Mutating a nanobody against a gammaproteobacterial ABM domain-containing protein

Target: MTQQQPVTHLAFIRASNGRSAELGVRLRDLLEPSLRAPGCLSFSVQRSQVDADLWLLSGSWSDERAMSGYFASPTLDVFGELVQERVVSSLDLHTFA

Starting nanobody: QVQLQESGGGLVQAGGSLRLSCTTSGFTSRLYVISWFRQAPGEEREFVGEIARLFSYTRYADSVKGRFTISRDNAKNTFYLQMNSLKTEDTAVYYCARRDLSNISPDEEYFDPWGQGTQVTVSS

Computed backbone of the complex, before any changes:
């Protein structure tokens, strides 16, 4: 029997100049699919209270495999689109166990 | 040191298939895209397609859609370019290159490192 070890990810996403409202819409569209992803314990999308261009996605997962599976899922295709369309100027990902 | 190394190039008849590999080493971040480019003699380098290391994302040039497929094996730190239905105009040196996502330039894409390239020759 494999022990479960819950893991957390924090993704800091910076909107390109003038694109934060658009980014917010596209990130919030991730909420429902992410909450339904296998092994998701929690998921949230928040904007910085002092920096309108900075967004935080947070997720907690039942184990590393659930989190890794989510990162590879089609739900995250939107990030490639965001990068290609230059809606985002940076992505920074941290994972915790 | 961060490196990319292509392999799998060679001579193939038109209509045939070939798989290229791009192996990474020394990378400490998972926030990047591997892009494939090609360059024929006397021509500018042409985007072929790309794949993200971490999340689900691929993109292809119109000239190769439906014929080329990019995939990855994260456990082997390797990315693949599967080329099917090859045409003589696909003849070129193929390169893989990394694009970092932690600082995305508003005006231009920046690729570092580049592989050394692998020759693909499609005979009629």
């Amino acid at each position: 029997m494999t022990q479960q070890q819950p893991v957390t990810h924090l993704a800091f996403i910076r909107a390109s100049n003038g694109r934060s409202a658009e980014l917010g819409v596209r990130l919030r569209d991730l909420l429902e699919p992410s909450l339904r992803a296998p092994g998701c314990l929690s998921f949230s999308v928040q904007r910085s209270q002092v920096d309108a261009d900075l967004w935080l996605l947070s997720g907690s997962w039942s184990d590393e495999r659930a989190m890794s599976g989510y990162f590879a899922s089609p739900t995250l295709d939107v990030f490639g689109e965001l990068v290609q369309e230059r809606v985002v100027s940076s992505l920074d990902l941290h994972t915790f166990a | 040191q961060v490196q990319l190394q292509e392999s799998g190039g060679g001579l193939v008849q038109a209509g045939g298939s070939l798989r290229l590999s791009c192996t990474t080493s020394g990378f400490t971040s998972r926030l990047y895209v591997i892009s494939w480019f090609r360059q024929a003699p006397g021509e500018e380098r042409e985007f072929v397609g790309e794949i993200a290391r971490l999340f689900s994302y691929t993109r292809y040039a119109d000239s190769v859609k439906g014929r080329f497929t990019i995939s990855r094996d994260n456990a082997k730190n390797t990315f693949y370019l599967q080329m099917n239905s090859l045409k003589t105009e696909d003849t070129a040196v193929y390169y893989c290159a990394r694009r970092d996502l932690s600082n995305i330039s508003p005006d231009e894409e920046y690729f570092d490192p580049w592989g050394q390239g692998t020759q693909v020759t499609v005979s009629s």

The site comprises a helical stretch of the target from F71 to Q84, a loop including V88, and a strand from S89 to L93. Initially, the binder's CDR2 loop lies against the helical part, while CDR1 and CDR3 meet the strand.

Numbering is sequential along each chain and follows no antibody scheme. Below, residues 71 to 95 are always the target's, and all mutations are in the binder. Every structure and outcome here comes from computational prediction, not measurement.

Q: Is the R30→I, A52→M mutant predicted to bind more poorly than the starting design?

A: No, it is predicted to bind better. In CDR2, A52 has no steady contact, whereas M52 reaches target G80 and V83. In CDR1, position 30 merely trades a glancing contact with T95 for one with L93. Methionine plausibly covers nonpolar helix surface beyond alanine's reach, though neither mutation is tested alone. This mutant becomes the running best.

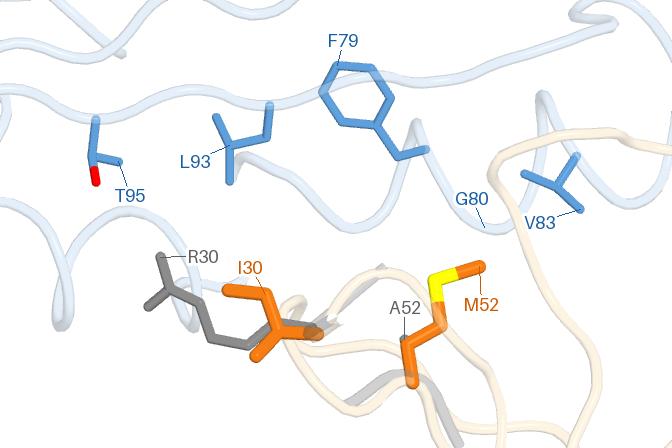
R30→I and A52→M near target G80, V83 and L93, with old side chains gray, new ones orange and target residues blue. Each close-up shows one of several predicted models, with close polar atoms joined by dashes; a bond that most other predictions lack is treated as absent in the text.

Q: Would the M52→L, D100→T, I104→L mutant outcompete the running best?

A: No, it is predicted to lose. L52 gives up target G80 and only grazes V83. In CDR3, position 100 has no steady contact either way, and L104 keeps isoleucine's contacts while adding S90. Leucine's shorter reach at 52 may be the cost.

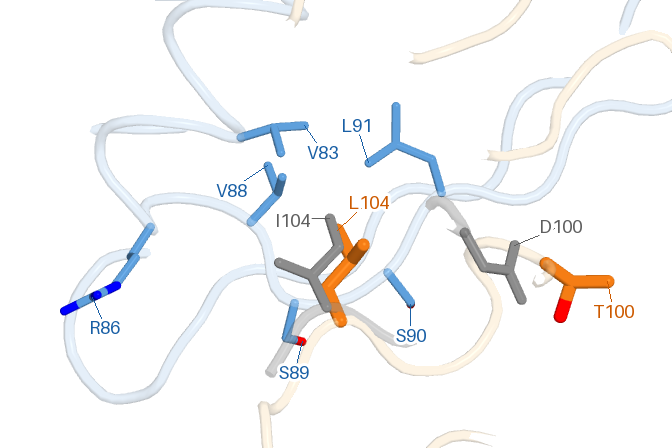
I104→L and D100→T with target V83 and V88 to L91.

Q: How does the E50→Q, S56→K, S105→D mutant compare with the running best in predicted affinity?

A: It falls far short. Binder S56 hydrogen-bonds to the backbone of target A72, and S105 has a backbone hydrogen bond to R86. Their charged replacements lose both bonds, which may explain the drop. Position 50 just brushes Q84 in either form.

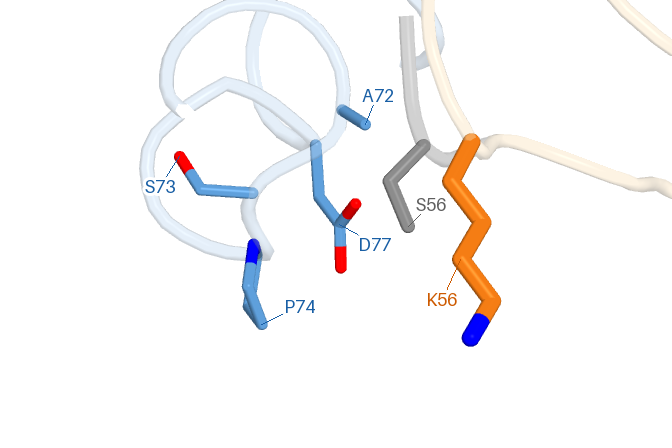
S56→K with target A72, S73, P74 and D77.

Q: Is the F55→W, S56→R, I104→L mutant predicted to be a poorer binder than the running best?

A: No, a better one in the model. W55 keeps target L76 and F79, adds L91, and hydrogen-bonds to the F71 backbone, something phenylalanine's ring cannot do. R56 exchanges serine's bond to A72 for a salt bridge and a backbone hydrogen bond with D77. L104 repeats isoleucine's contacts, so the CDR2 pair is the likelier source of the gain. All three carry forward.

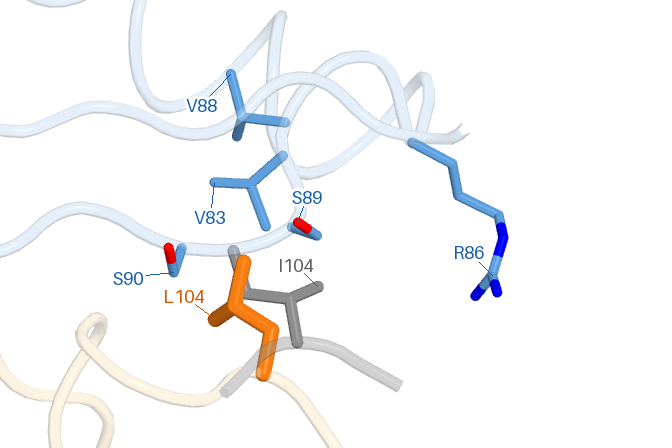
I104→L with target V83, V88, S89 and S90.

Q: Would the R56→A mutant outcompete the running best?

A: No, it is expected to lose. Alanine only skims target D77 and G80, forfeiting the salt bridge and the backbone hydrogen bond. This lone mutation supports the value of a long, positive side chain facing the acidic D77.

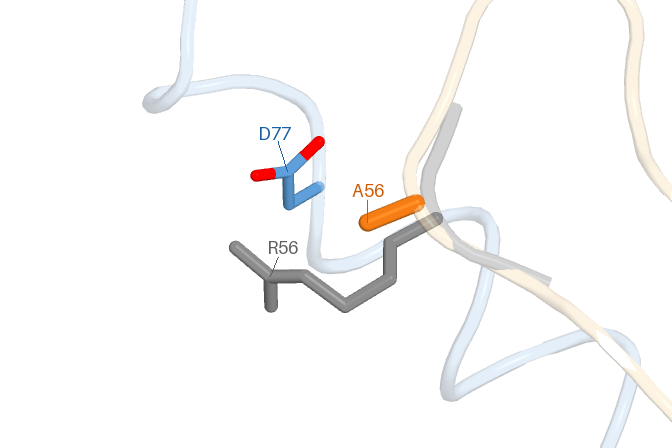
R56→A with target D77.

Q: How does the predicted affinity of the L31→F, L101→Q mutant compare with that of the running best?

A: It is far lower. F31 keeps target L93 and adds F71 and T95, but Q101 loses leucine's backbone pairing with L91. Extra aromatic contact in CDR1 apparently cannot offset a looser hold on the strand.

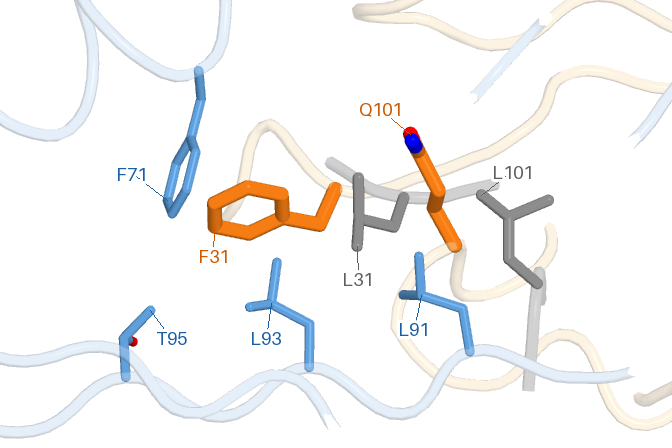
L31→F and L101→Q with target F71, L91, L93 and T95.

Q: Is the L31→I, S102→F, N103→E mutant a poorer binder than the running best?

A: Yes, it is predicted to be poorer. Positions 31 and 103 keep their contacts. F102 retains its backbone bond to target L91 but leaves D92 for V83, S89 and S90, while binder M52 loses G80 and V83. The bulky ring may be displacing the methionine.

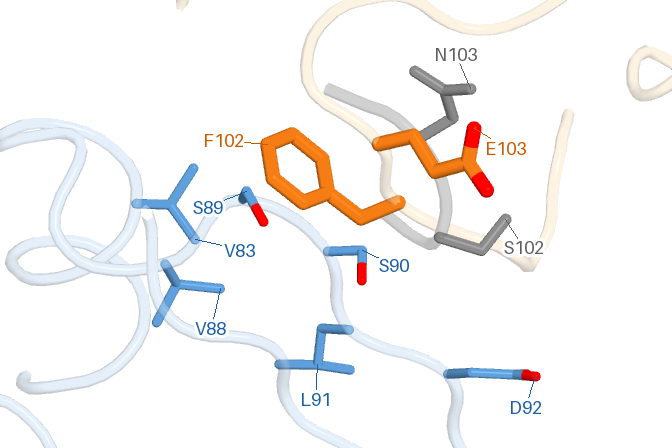
S102→F and N103→E with target V83 and V88 to D92.

Q: Would the V33→M mutant outcompete the running best?

A: Yes, it is predicted to. In CDR1, V33 has no steady target contact, and the longer M33 just reaches V83. So light a touch hardly explains the gain, though methionine may fill space beside this nonpolar patch. M33 carries forward.

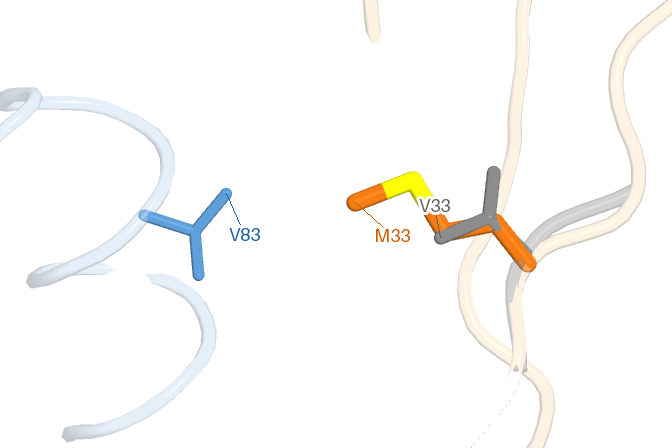
V33→M with target V83.

Q: How does the L31→V, Y57→Q, D100→S mutant compare with the running best in modelled affinity?

A: It falls far short. Y57 lies across target G80, V83 and Q84; Q57 gains a bond to the D77 backbone but gives up V83. Binder L54 also loses F71 and A72, and W55 its hydrogen bond. V31 gains L91 as position 100 withdraws from it. The tyrosine ring may help seat all of CDR2.

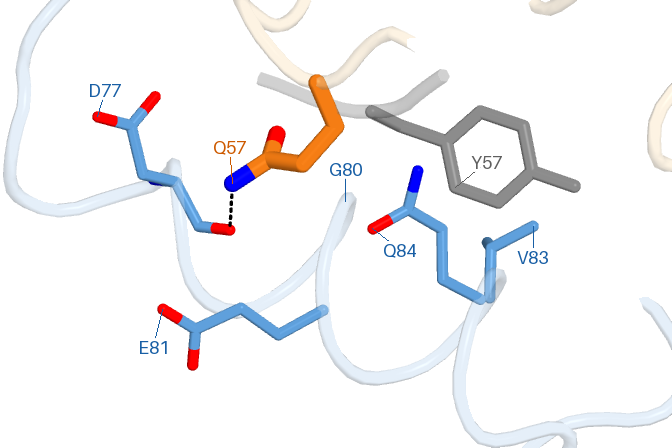
Y57→Q with target D77, G80, V83 and Q84.

Q: Is the L101→I, L104→F mutant a poorer binder than the running best?

A: Yes, it is predicted to be much poorer. The backbone pairing shifts: position 101 loses its bond to target L91, position 104 moves from S89 to L91, and binder S102 moves from L91 to L93. Both replacements are hydrophobic, so shape seems to matter in aligning CDR3 with the strand.

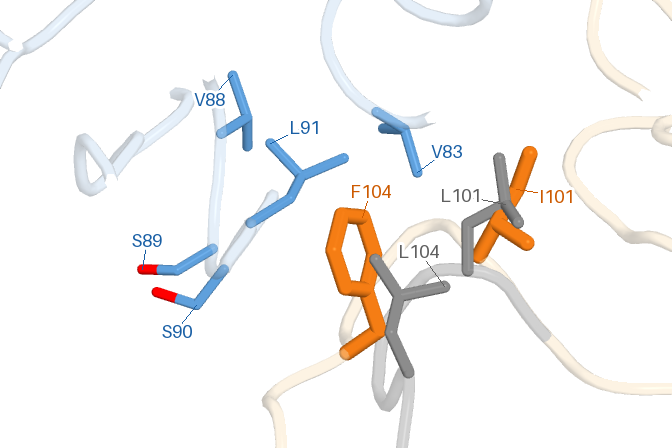
L104→F and L101→I with target V83 and V88 to L91, the old binder overlaid on the new pose.

Q: Would the I30→N, R59→L mutant outcompete the running best?

A: No, it is expected to lose badly. I30 rests against target F71 in the running best, while the polar N30 finds no steady partner. L59 sits closer against Q84 than arginine does. Uncovering the F71 ring is a plausible cost, though removing the arginine may also matter.

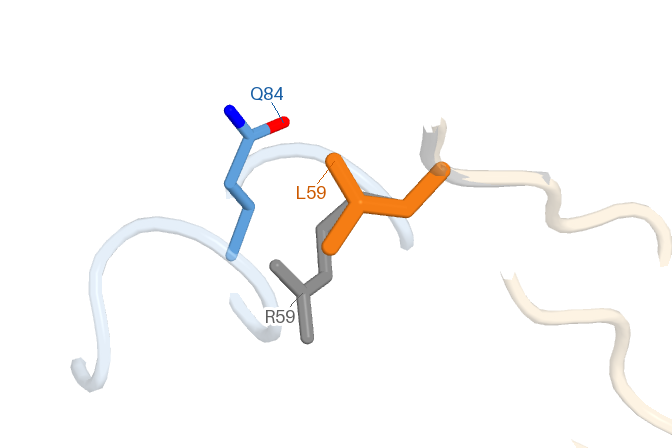
R59→L with target Q84, the old binder overlaid on the new pose.

Q: Where does the W55→F, R56→S, D107→S mutant stand against the running best in predicted affinity?

A: Far below it. F55 keeps target L76 and F79 but loses L91 and the bond to F71. S56 still touches D77, without the salt bridge or backbone bond. Position 107 has no steady contact in either form, which points to the two CDR2 reversions.

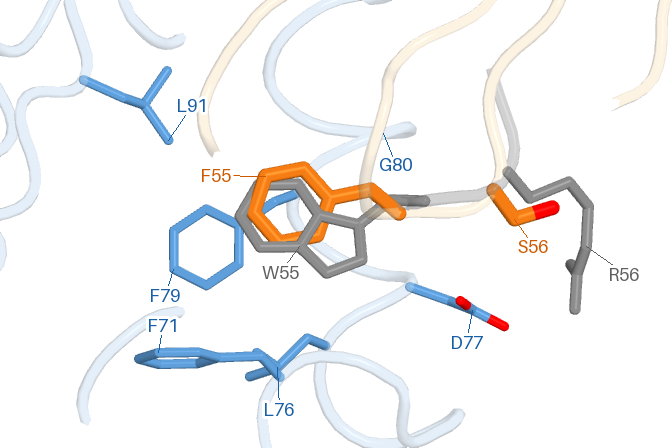
W55→F and R56→S with target F71, L76, D77, F79 and L91.

Q: Is the M33→F, L54→D, L101→F mutant a poorer binder than the running best?

A: Yes, far poorer by prediction. The model cannot place it reliably, so there are no new contacts to interpret. Possibly aspartate's charge is unwelcome where L54 meets target F71 and A72, or the two new rings crowd the interface.

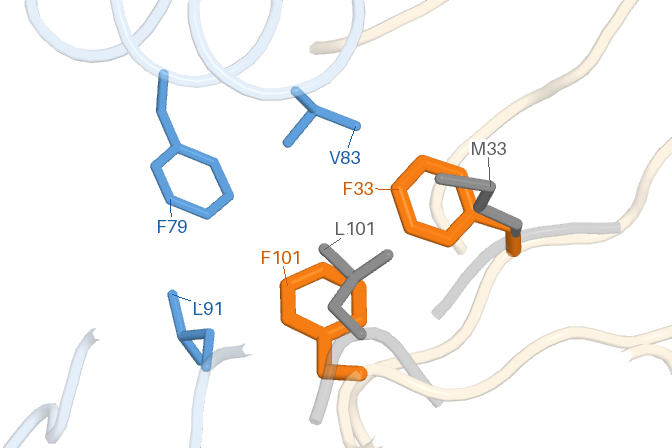
L101→F and M33→F with target F79, V83 and L91.

Q: Would the I30→L, W55→F mutant outcompete the running best?

A: No, it is predicted to lose. L30 drops isoleucine's contact with target F71, and F55 lacks tryptophan's bond to that residue and its contact with L91. Binder R56 also loses its backbone bond to D77. A weaker hold around F71 is a likely cause, and either mutation could contribute.

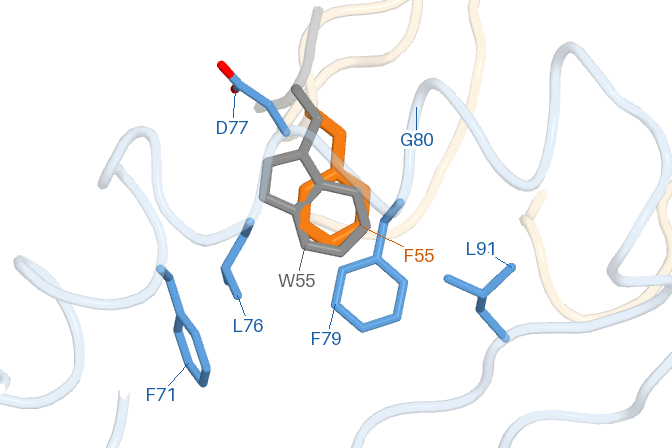
W55→F with target F71, L76, F79 and L91.

Q: How does the L31→V, Y57→R, L101→T mutant compare with the running best in computed affinity?

A: It falls far short. V31 keeps target L93, T101 keeps its L91 pairing and adds a hydrogen bond there, and R57 bonds to Q84. However, R57 leaves V83, and binder W55 and R56 lose their hydrogen bonds to F71 and D77. The new polar bonds seem a poor exchange for a well-seated CDR2.

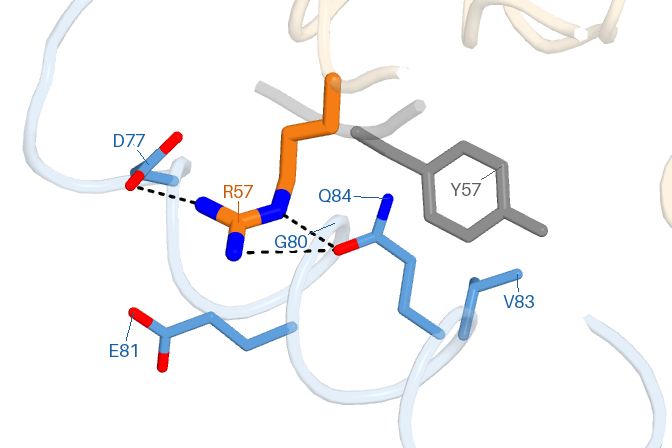
Y57→R with target D77, G80, V83 and Q84.

Q: Is the L101→F, N103→R, L104→T mutant a poorer binder than the running best?

A: Yes, it is predicted to be far poorer. F101 keeps target L91 and adds V83, and R103 gains a backbone bond to S90. But T104 loses leucine's hold on V83, V88 and S89, backbone pairing included, and only brushes target R14 and S90. Releasing that anchor probably outweighs the additions.

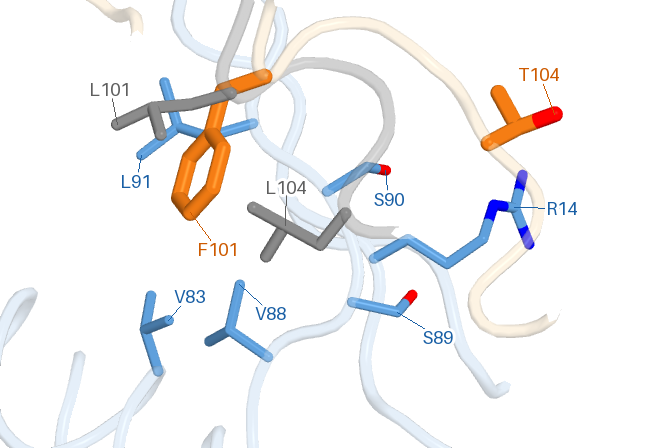
L101→F and L104→T with target R14, V83 and V88 to L91.

Q: Would the single L104→T mutant outcompete the running best?

A: No, it is expected to lose. Here threonine keeps leucine's contacts and adds hydrogen bonds to the backbone of target V88 and S89. Elsewhere, binder Y57 loses V83, and T58 and S102 lose backbone bonds to Q84 and L91. The two target valines seem to prefer a larger, nonpolar neighbor.

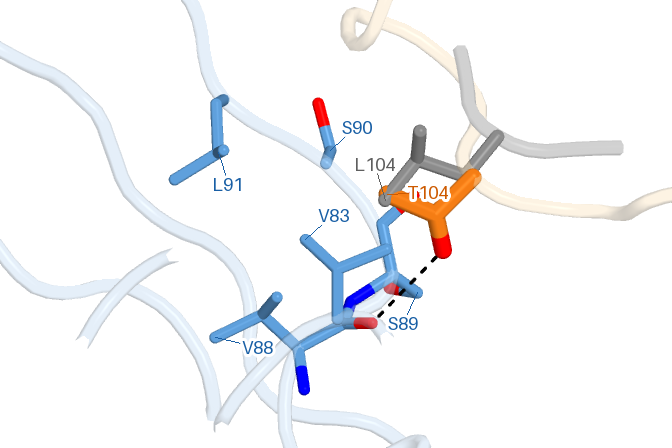
L104→T with target V83 and V88 to L91.

Q: How does the Y57→T, S102→R, L104→V mutant compare with the running best in predicted affinity?

A: It falls short. R102 keeps serine's contacts and adds a backbone bond to target S90, but T57 no longer reaches V83, nor V104 V88. The smaller side chains probably leave this nonpolar patch less well covered.

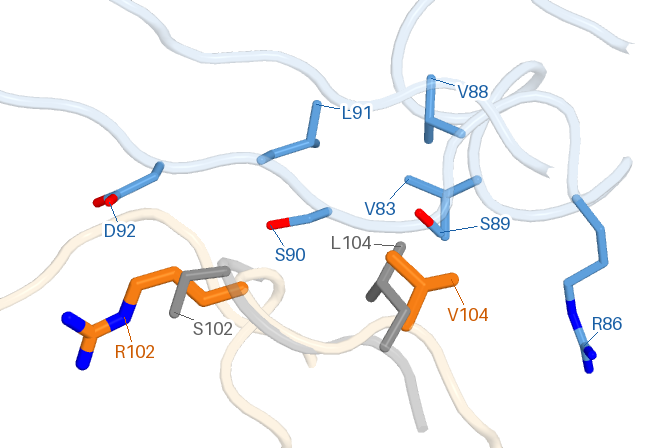
L104→V and S102→R with target V83 and V88 to D92.

The best design overall is the one completed by V33→M, which also carries R30→I, A52→M, F55→W, S56→R and I104→L. It is predicted to bind far better than the start, with a confidently modelled interface.

Final nanobody: QVQLQESGGGLVQAGGSLRLSCTTSGFTSILYMISWFRQAPGEEREFVGEIMRLWRYTRYADSVKGRFTISRDNAKNTFYLQMNSLKTEDTAVYYCARRDLSNLSPDEEYFDPWGQGTQVTVSS

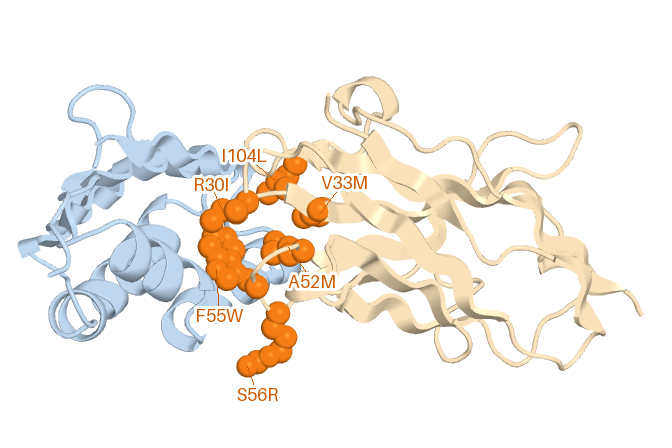
The final complex, with the target pale blue, the binder pale orange and side chains that differ from the start as orange spheres.

Against the target's helical stretch, the predictions favor broad nonpolar coverage with well-placed polar bonds. Binder I30 and L54 cover F71, and W55 lies against L76, F79 and L91 while bonding to the F71 backbone. A positive R56 pairs with D77, and M52 and the aromatic Y57 cover G80 and V83, with M33 nearby.

Along the strand, they favor backbone pairing of binder L101 and S102 with target L91, and of L104 with S89. Leucine suits 104, where it spans V83 and V88, and also 31, beside L93. Only M33, R56 and L104 are backed by single mutations; the other preferences are inferred from combinations.

The predictions argue against shortening the side chains at binder 52, 56 or 57, putting rings at 102 or 104, and trading nonpolar coverage for extra hydrogen bonds. They also favor keeping L101, since every mutant that replaces it, always alongside other mutations, is predicted to bind far worse.